# Side-chain replacements in a minibinder against chorismate lyase

The site considered here, on chorismate lyase from Gammaproteobacteria, combines an exposed strand edge with a mixed set of side chains. A binder has to satisfy backbone groups along that edge, cover nonpolar surface on a tryptophan and a nearby helix, and accommodate charges of both signs. The chemical problem is to do all three from one small fold.

The starting binder has 72 residues, with a helix and a sheet whose first strand pairs with the target edge. All structures and binding outcomes described here are computational predictions, not measurements. Each mutant is compared with the baseline, meaning the best design up to that point.

Target sequence: MNHFFVSSGYIEPAEASLLALPNFHALPPFLRVLLTTDGTVTKSLESYFWEPVKVETLAQGWITLAEDKPEIARTTGDKVWQRQVRLVGQKSKTEYAQAQSHICADQLPVHIREALEAGKVGIGELLRECGLETYRQITCVGSTPDDGSASAAAGTVWRSYRIVMGHQPFIQIREEFPVSVYL

Starting binder sequence: SAEEDAAFEAALERVAPRLERASRALIDELERYGDSSAALPLEMEGYLIALVAVREPDGSWSVRVLRLEPRR

This is the structural model for those sequences.
């Protein structure tokens, strides 16, 4: 059972570890696609639910790390740019997902960092402006139950990944999906 | 095979302190977020593994180490 997708030859180790999560097979099928996709979650949502999906910024700013964050090679006391967004269907008004990111923005050229701070550039534009090859690595997957329920269908599932640029991990993202929305 | 399984178990014993530290770090992060489970992929001794943490009903954590098949 837990070898099904590894034998296809294209499953990354983090995606294969999804098979080890309790109740993974009970997840709605489209949510399994979202957890394993290497593409943009927004486009996947738009295609599946057939409506425009907007990325809305909930909060952003500099924070000082209270704990080590090895996914981006940062330690307690380091400053990172934290951003939280939600993905909302524009017709249904459904909140499909939330995402929290930690960006090593201090490593950016000053003009790009200032544009990020001013809310004038998103992560996609940031990566394009830096001009370096980037790739994504899923670093962890998990779940959060609702109201003490043990059922995955009652809570959220999430994935954490990092974006590597120039051989350095640069951005860590945690995407959370409320399971009930995908039922 | 039994030989491959024994080699894997021996490798896990060689890196046991690293696995213990990784498990503690994973649990600390999960408690900070209020999470109930996670699977963390790692590479150790040339093996691909997953640390799978699950919160038990009594509030304690169980952590398992699973060997992942390599990508073809």
């Amino acid at each position: 059972m837990n070898h099904f997708f590894v034998s296809s030859g294209y499953i990354e180790p983090a995606e294969a570890s999804l098979l080890a999560l309790p109740n993974f097979h009970a997840l709605p099928p489209f949510l399994r696609v979202l957890l394993t996709t290497d593409g943009t979650v927004t486009k996947s949502l738009e295609s599946y639910f057939w409506e425009p999906v907007k990325v809305e910024t909930l909060a952003q700013g500099w924070i000082t790390l209270a704990e080590d964050k090895p996914e981006i090679a940062r330690t307690t006391g380091d400053k990172v740019w934290q951003r939280q967004v939600r993905l909302v269907g524009q017709k249904s008004k459904t909140e499909y997902a939330q995402a929290q990111s930690h960006i090593c923005a201090d490593q950016l050229p000053v003009h790009i960092r200032e544009a990020l701070e001013a809310g004038k550039v998103g992560i996609g534009e940031l990566l394009r402006e830096c001009g370096l090859e980037t790739y994504r690595q899923i670093t962890c997957v998990g779940s959060t139950p609702d109201d003490g329920s043990a059922s995955a269908a009652a809570g959220t599932v999430w994935r954490s990944y990092r974006i590597v640029m120039g051989h350095q991990p640069f951005i860590q993202i945690r995407e959370e999906f409320p399971v009930s929305v995908y039922l | 095979s039994a030989e491959e399984d024994a080699a894997f178990e021996a490798a896990l014993e060689r890196v046991a302190p690293r696995l213990e530290r990784a498990s503690r770090a994973l649990i600390d992060e999960l408690e900070r977020y209020g999470d109930s489970s996670a699977a963390l992929p790692l590479e150790m001794e040339g093996y691909l593994i997953a640390l799978v943490a699950v919160r038990e009903p009594d509030g304690s954590w169980s952590v398992r180490v699973l060997r992942l098949e390599p990508r073809r």

## The helix end, the loop and the first strand

The first mutant changes D to V at binder position 35. In the loop before the first strand, D35 hydrogen-bonds to target T144 and W158, rests against the W158 ring and forms a salt bridge with R174. The mutant is expected to be a weaker binder. It has no reliable docked arrangement, probably because valine offers neither hydrogen-bond acceptors nor a charge to this polar cluster.

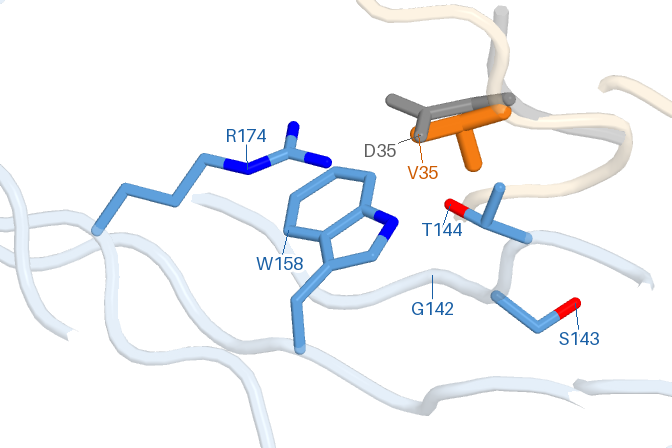
D to V at position 35, laid onto the baseline pose near target T144, W158 and R174, with the old side chain gray, the new one orange and target residues blue. Here and below, any dashes link polar atoms that lie close in one sampled model; the discussion ignores those that don't recur across predictions.

Next door, S becomes L at binder position 36. S36 pairs its backbone with target S143, makes further hydrogen bonds to that residue and lies against P145. The calculation disfavors the replacement, and the placement of the binder becomes uncertain. Leucine could in principle keep the backbone pairing, so the likely cost is the loss of a small polar side chain able to engage S143.

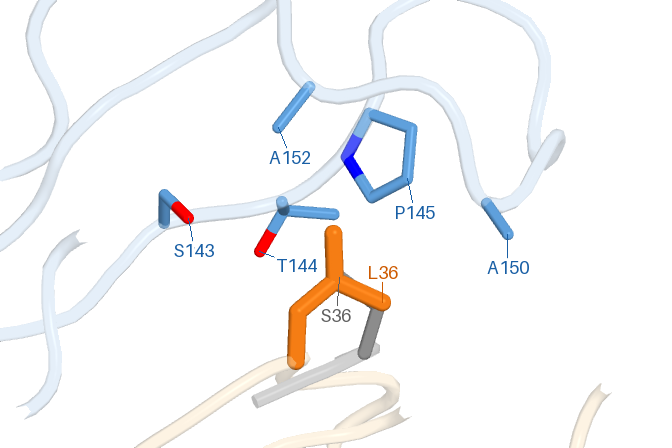
S to L at position 36, with target S143, T144 and P145.

One mutant combines Y to F at position 33 with R to E at position 72. Binder Y33, on the helix, leans on target R174, while the terminal R72 has no lasting target contact. Together the replacements are predicted to impair binding. No dependable complex emerges. Either the missing tyrosine hydroxyl or the reversed terminal charge could be responsible, and neither is tested alone.

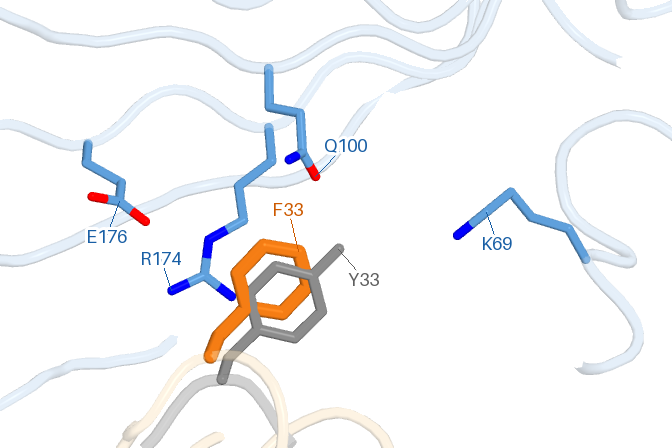
Y to F at position 33, with target K69, Q100, R174 and E176.

At binder position 37, S is replaced by L. This strand serine bonds to target S143 through both its backbone and its side chain. The result is a predicted loss, with no well-defined binding mode. Leucine removes the hydroxyl and adds bulk near target L21 and P22, where there may be little room.

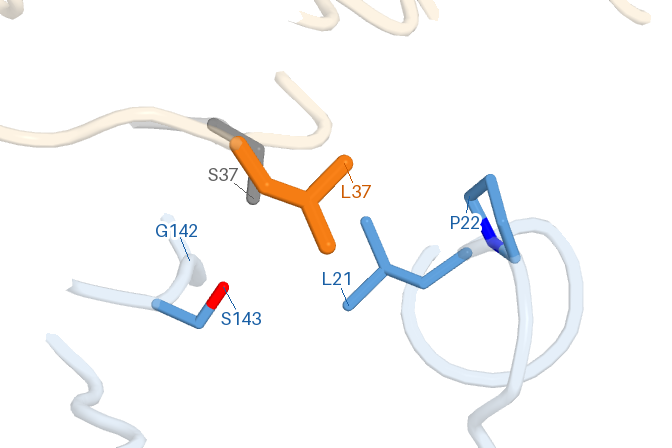
S to L at position 37, with target L21, P22, G142 and S143.

Further along the strand comes A to D at position 38, where the binder's methyl group sits against target W158. This replacement is expected to reduce affinity. The model cannot place the mutant with confidence. A plausible reading is that a larger, charged group fits poorly into a close nonpolar contact.

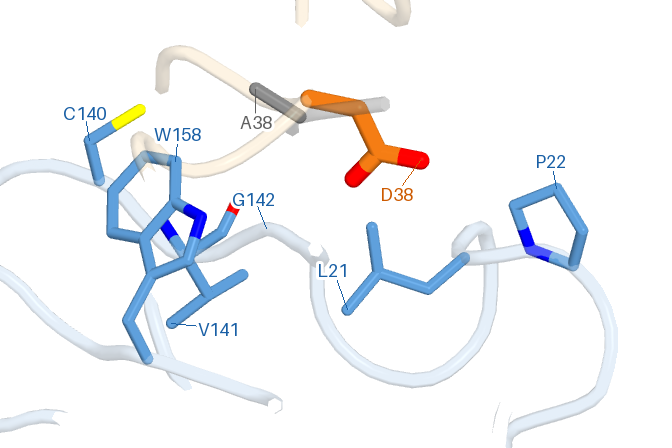
A to D at position 38, laid onto the baseline pose beside target C140, V141, G142 and W158.

Returning to the loop, D to I at position 35 replaces the binder's partner for target T144, W158 and R174. A loss of affinity is predicted, again without a trustworthy pose. Isoleucine has more nonpolar surface than valine to offer the tryptophan, but this apparently cannot stand in for the carboxylate.

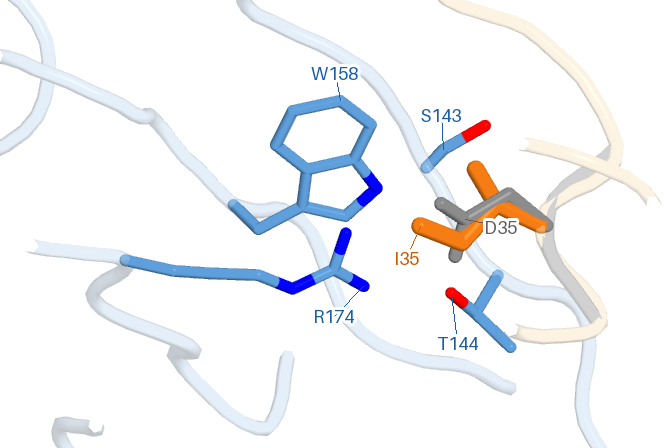
D to I at position 35, laid onto the baseline pose with target T144, W158 and R174.

D to Q at position 35 exchanges the same hydrogen-bonded, ion-paired aspartate for a neutral amide. The mutant is disfavored by the calculation, and its docking is unresolved. Glutamine can form hydrogen bonds, but it is longer and cannot make a salt bridge with target R174. The substitutions at this position together suggest that polarity is insufficient, and that the charge, and perhaps the short reach, of aspartate matters.

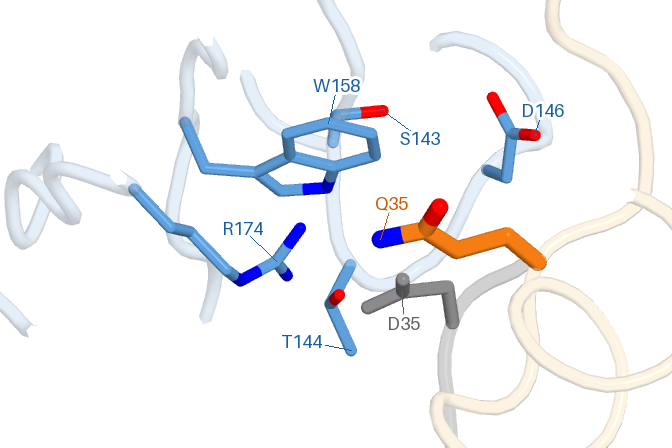
D to Q at position 35, with target T144, D146, W158 and R174.

At the far end of the paired strand, P is changed to L at position 41. Binder P41 contacts target A14 and T139. This replacement is expected to enhance affinity greatly, and it enters the baseline. L41 lies against target I138 and T139 and gains a backbone hydrogen bond with T139. Proline lacks an amide hydrogen, so replacing it probably lets the strand pairing extend, with the leucine side chain adding nonpolar contact. The binder also shifts, giving up the bond from its S36 to the target S143 backbone and the contact between its L48 and target P13.

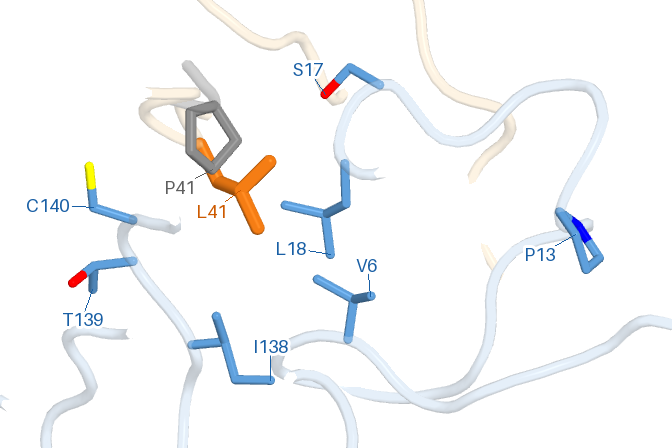
P to L at position 41, with target P13, I138, T139 and C140.

## The flanking helix and the outer strands

On the baseline carrying L41, R to G at position 32 is combined with L to F at position 68. Binder R32 lies against target E67 and forms a salt bridge with it, while L68, on the third strand, only grazes target E15, A16 and S17. The double mutant is expected to be a weaker binder. G32 makes no persistent target contact, F68 reaches target I11, and binder L41 picks up target F4. The lost ion pair and the relocated contact are both candidate causes, which this mutant cannot separate.

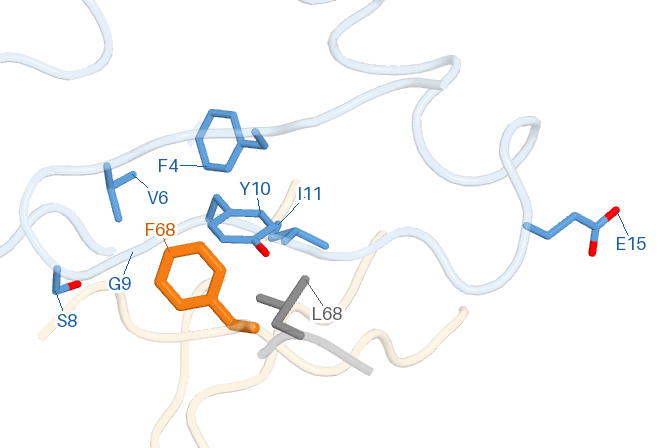
L to F at position 68 in the double mutant, with target F4, I11 and E15.

L to F at position 68 is then made alone, again replacing a light contact with target E15, A16 and S17. The predicted loss is large. F68 once more settles on target I11, and an unfavorable approach between binder E29 and target E71 disappears, without evident benefit. The ring may be too bulky for the place that leucine occupies beside the target helix. This replacement is sufficient to impair predicted binding, although the contacts do not explain why it fares worse alone than with G32.

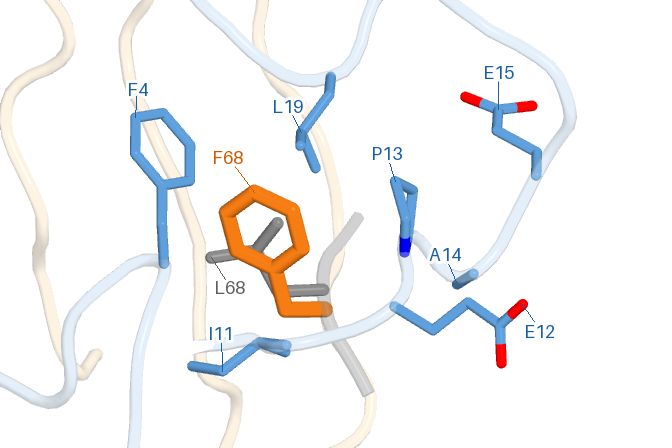
L to F at position 68 as a single replacement, with target I11, P13, A14 and E15.

Another mutant pairs A to L at position 50 with E to R at position 69. Binder A50, on the second strand, just brushes target S17, and binder E69 sits close to the like charge of target E15. The pair is predicted to improve binding, and both replacements are carried forward. In a shifted pose, L50 lightly touches target A16, S17 and A20, while R69 has no stable partner. Better filling against the target helix and relief of charge repulsion are both reasonable explanations, but neither replacement can be credited separately.

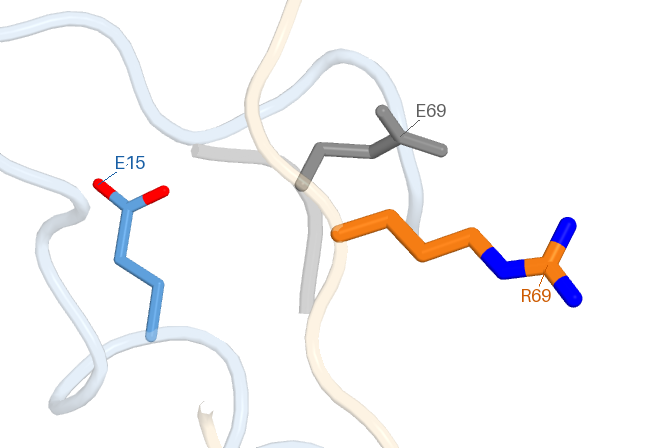
E to R at position 69, with target E15.

## The paired strand and the helix beside it

With L41, L50 and R69 in the baseline, A is replaced by V at position 38, the binder's contact with target W158. The calculation strongly disfavors this mutant and finds no convincing pose for it. Valine is nonpolar and generally suits strands, so its result, taken with that of aspartate, points to size as the likely constraint. There may be room for little more than a methyl group.

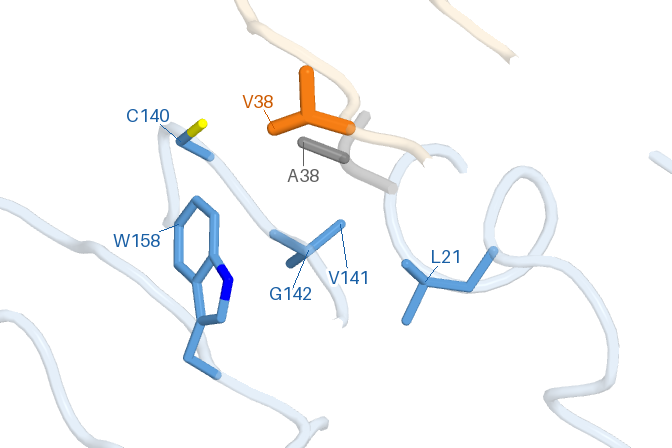
A to V at position 38, with target L21, C140, V141, G142 and W158.

On the binder helix, R to H at position 32 alters the residue that forms a salt bridge with target E67. The mutant is expected to be a much weaker binder. H32 keeps no regular target contact, and the binder moves, bringing its V52 against target A20. Histidine is shorter than arginine and mostly neutral, so it probably cannot maintain the ion pair. Glycine also loses that interaction, though its own effect is not isolated.

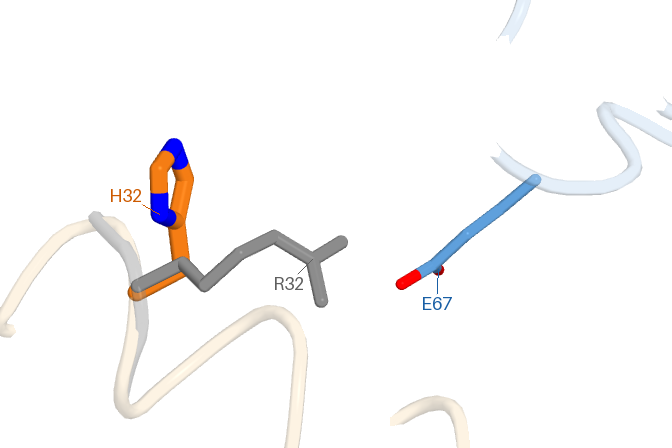
R to H at position 32, with target E67.

S to T at position 37 adds a methyl group to the binder serine that bonds to target S143 by backbone and side chain. Affinity is predicted to fall sharply, and the complex is no longer reliably modelled. Because threonine retains a hydroxyl, the likely difficulty is its branched shape in the narrow space near target L21 and G142.

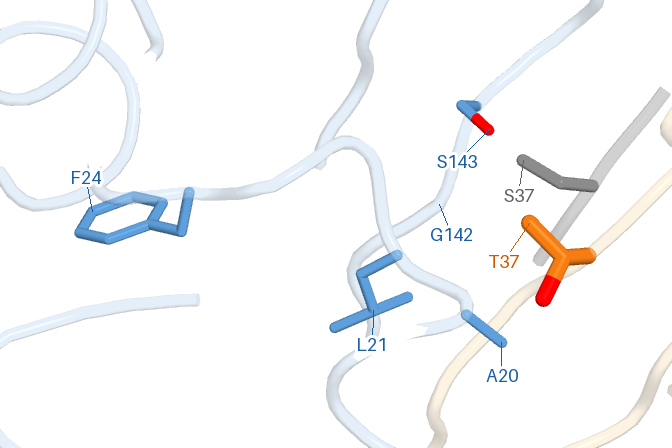
S to T at position 37, with target A20, L21, F24, G142 and S143.

The neighboring serine is changed next, S to D at position 36. In the baseline, binder S36 pairs with the target S143 backbone, makes a side-chain hydrogen bond to that residue and touches P145. This mutant is favored by the calculation and becomes the baseline. D36 preserves all of these interactions, and a distant salt bridge appears between binder R71 and target E12. Unlike leucine, aspartate is short and accepts hydrogen bonds, which may explain why it fits. The local contacts alone do not account for the predicted gain.

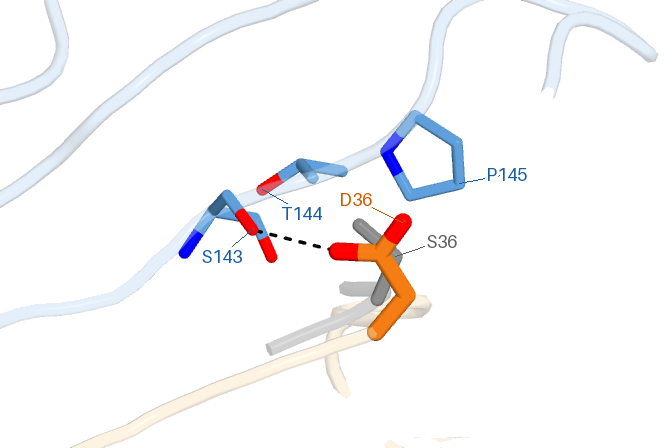
S to D at position 36, with target S143, T144 and P145.

With D36 present, S to D at position 37 replaces the other binder residue that bonds to target S143 through backbone and side chain. The replacement is expected to reduce affinity substantially. D37 keeps those bonds, adds one to the S143 backbone and presses against target L21, but binder D36 loses its side-chain bond to S143. The adjacent carboxylates may compete or repel, and a charge beside L21 is probably costly. Leucine, threonine and aspartate are all larger than serine, so limited space is an inference that fits each of them.

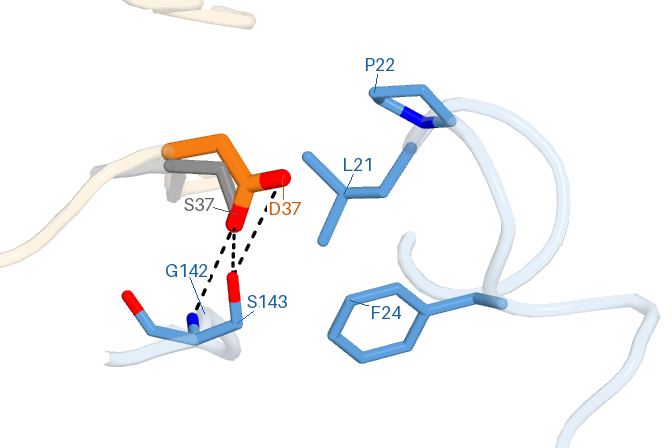
S to D at position 37, with target L21, P22, F24, G142 and S143.

## The assembled interface

The best design carries S to D at position 36, P to L at position 41, A to L at position 50 and E to R at position 69. It is expected to be a much stronger binder than the starting design, and its interface is modelled with confidence.

Final binder sequence: SAEEDAAFEAALERVAPRLERASRALIDELERYGDDSAALLLEMEGYLILLVAVREPDGSWSVRVLRLRPRR

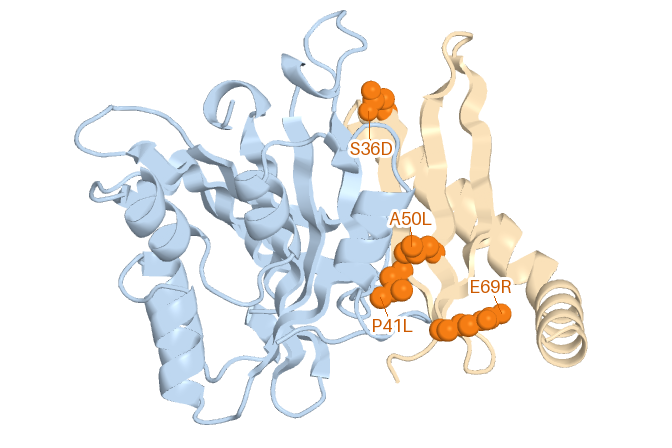
The whole final complex, with the target pale blue, the binder pale orange and side chains that differ from the start as orange spheres.

The predictions favor a binder strand that pairs with the target from S143 through V141 to T139. Binder position 41 should offer a backbone amide hydrogen and a nonpolar side chain, as leucine does and proline does not. Position 36 suits a short polar residue, with aspartate preferred over serine and leucine disfavored. Positions 37 and 38 appear to need very small residues, serine against target S143 and alanine against W158, and even modest enlargement is best avoided.

Around this strand, the calculations favor binder D35 for the target's T144, W158 and R174 cluster, and binder R32 for target E67. Neutral substitutes are disfavored at both positions. Binder L50 and L68 cover the target helix around A16, where phenylalanine at position 68 is to be avoided. Leucine at position 50 and the removal of the binder's negative charge near target E15 are supported only as a pair.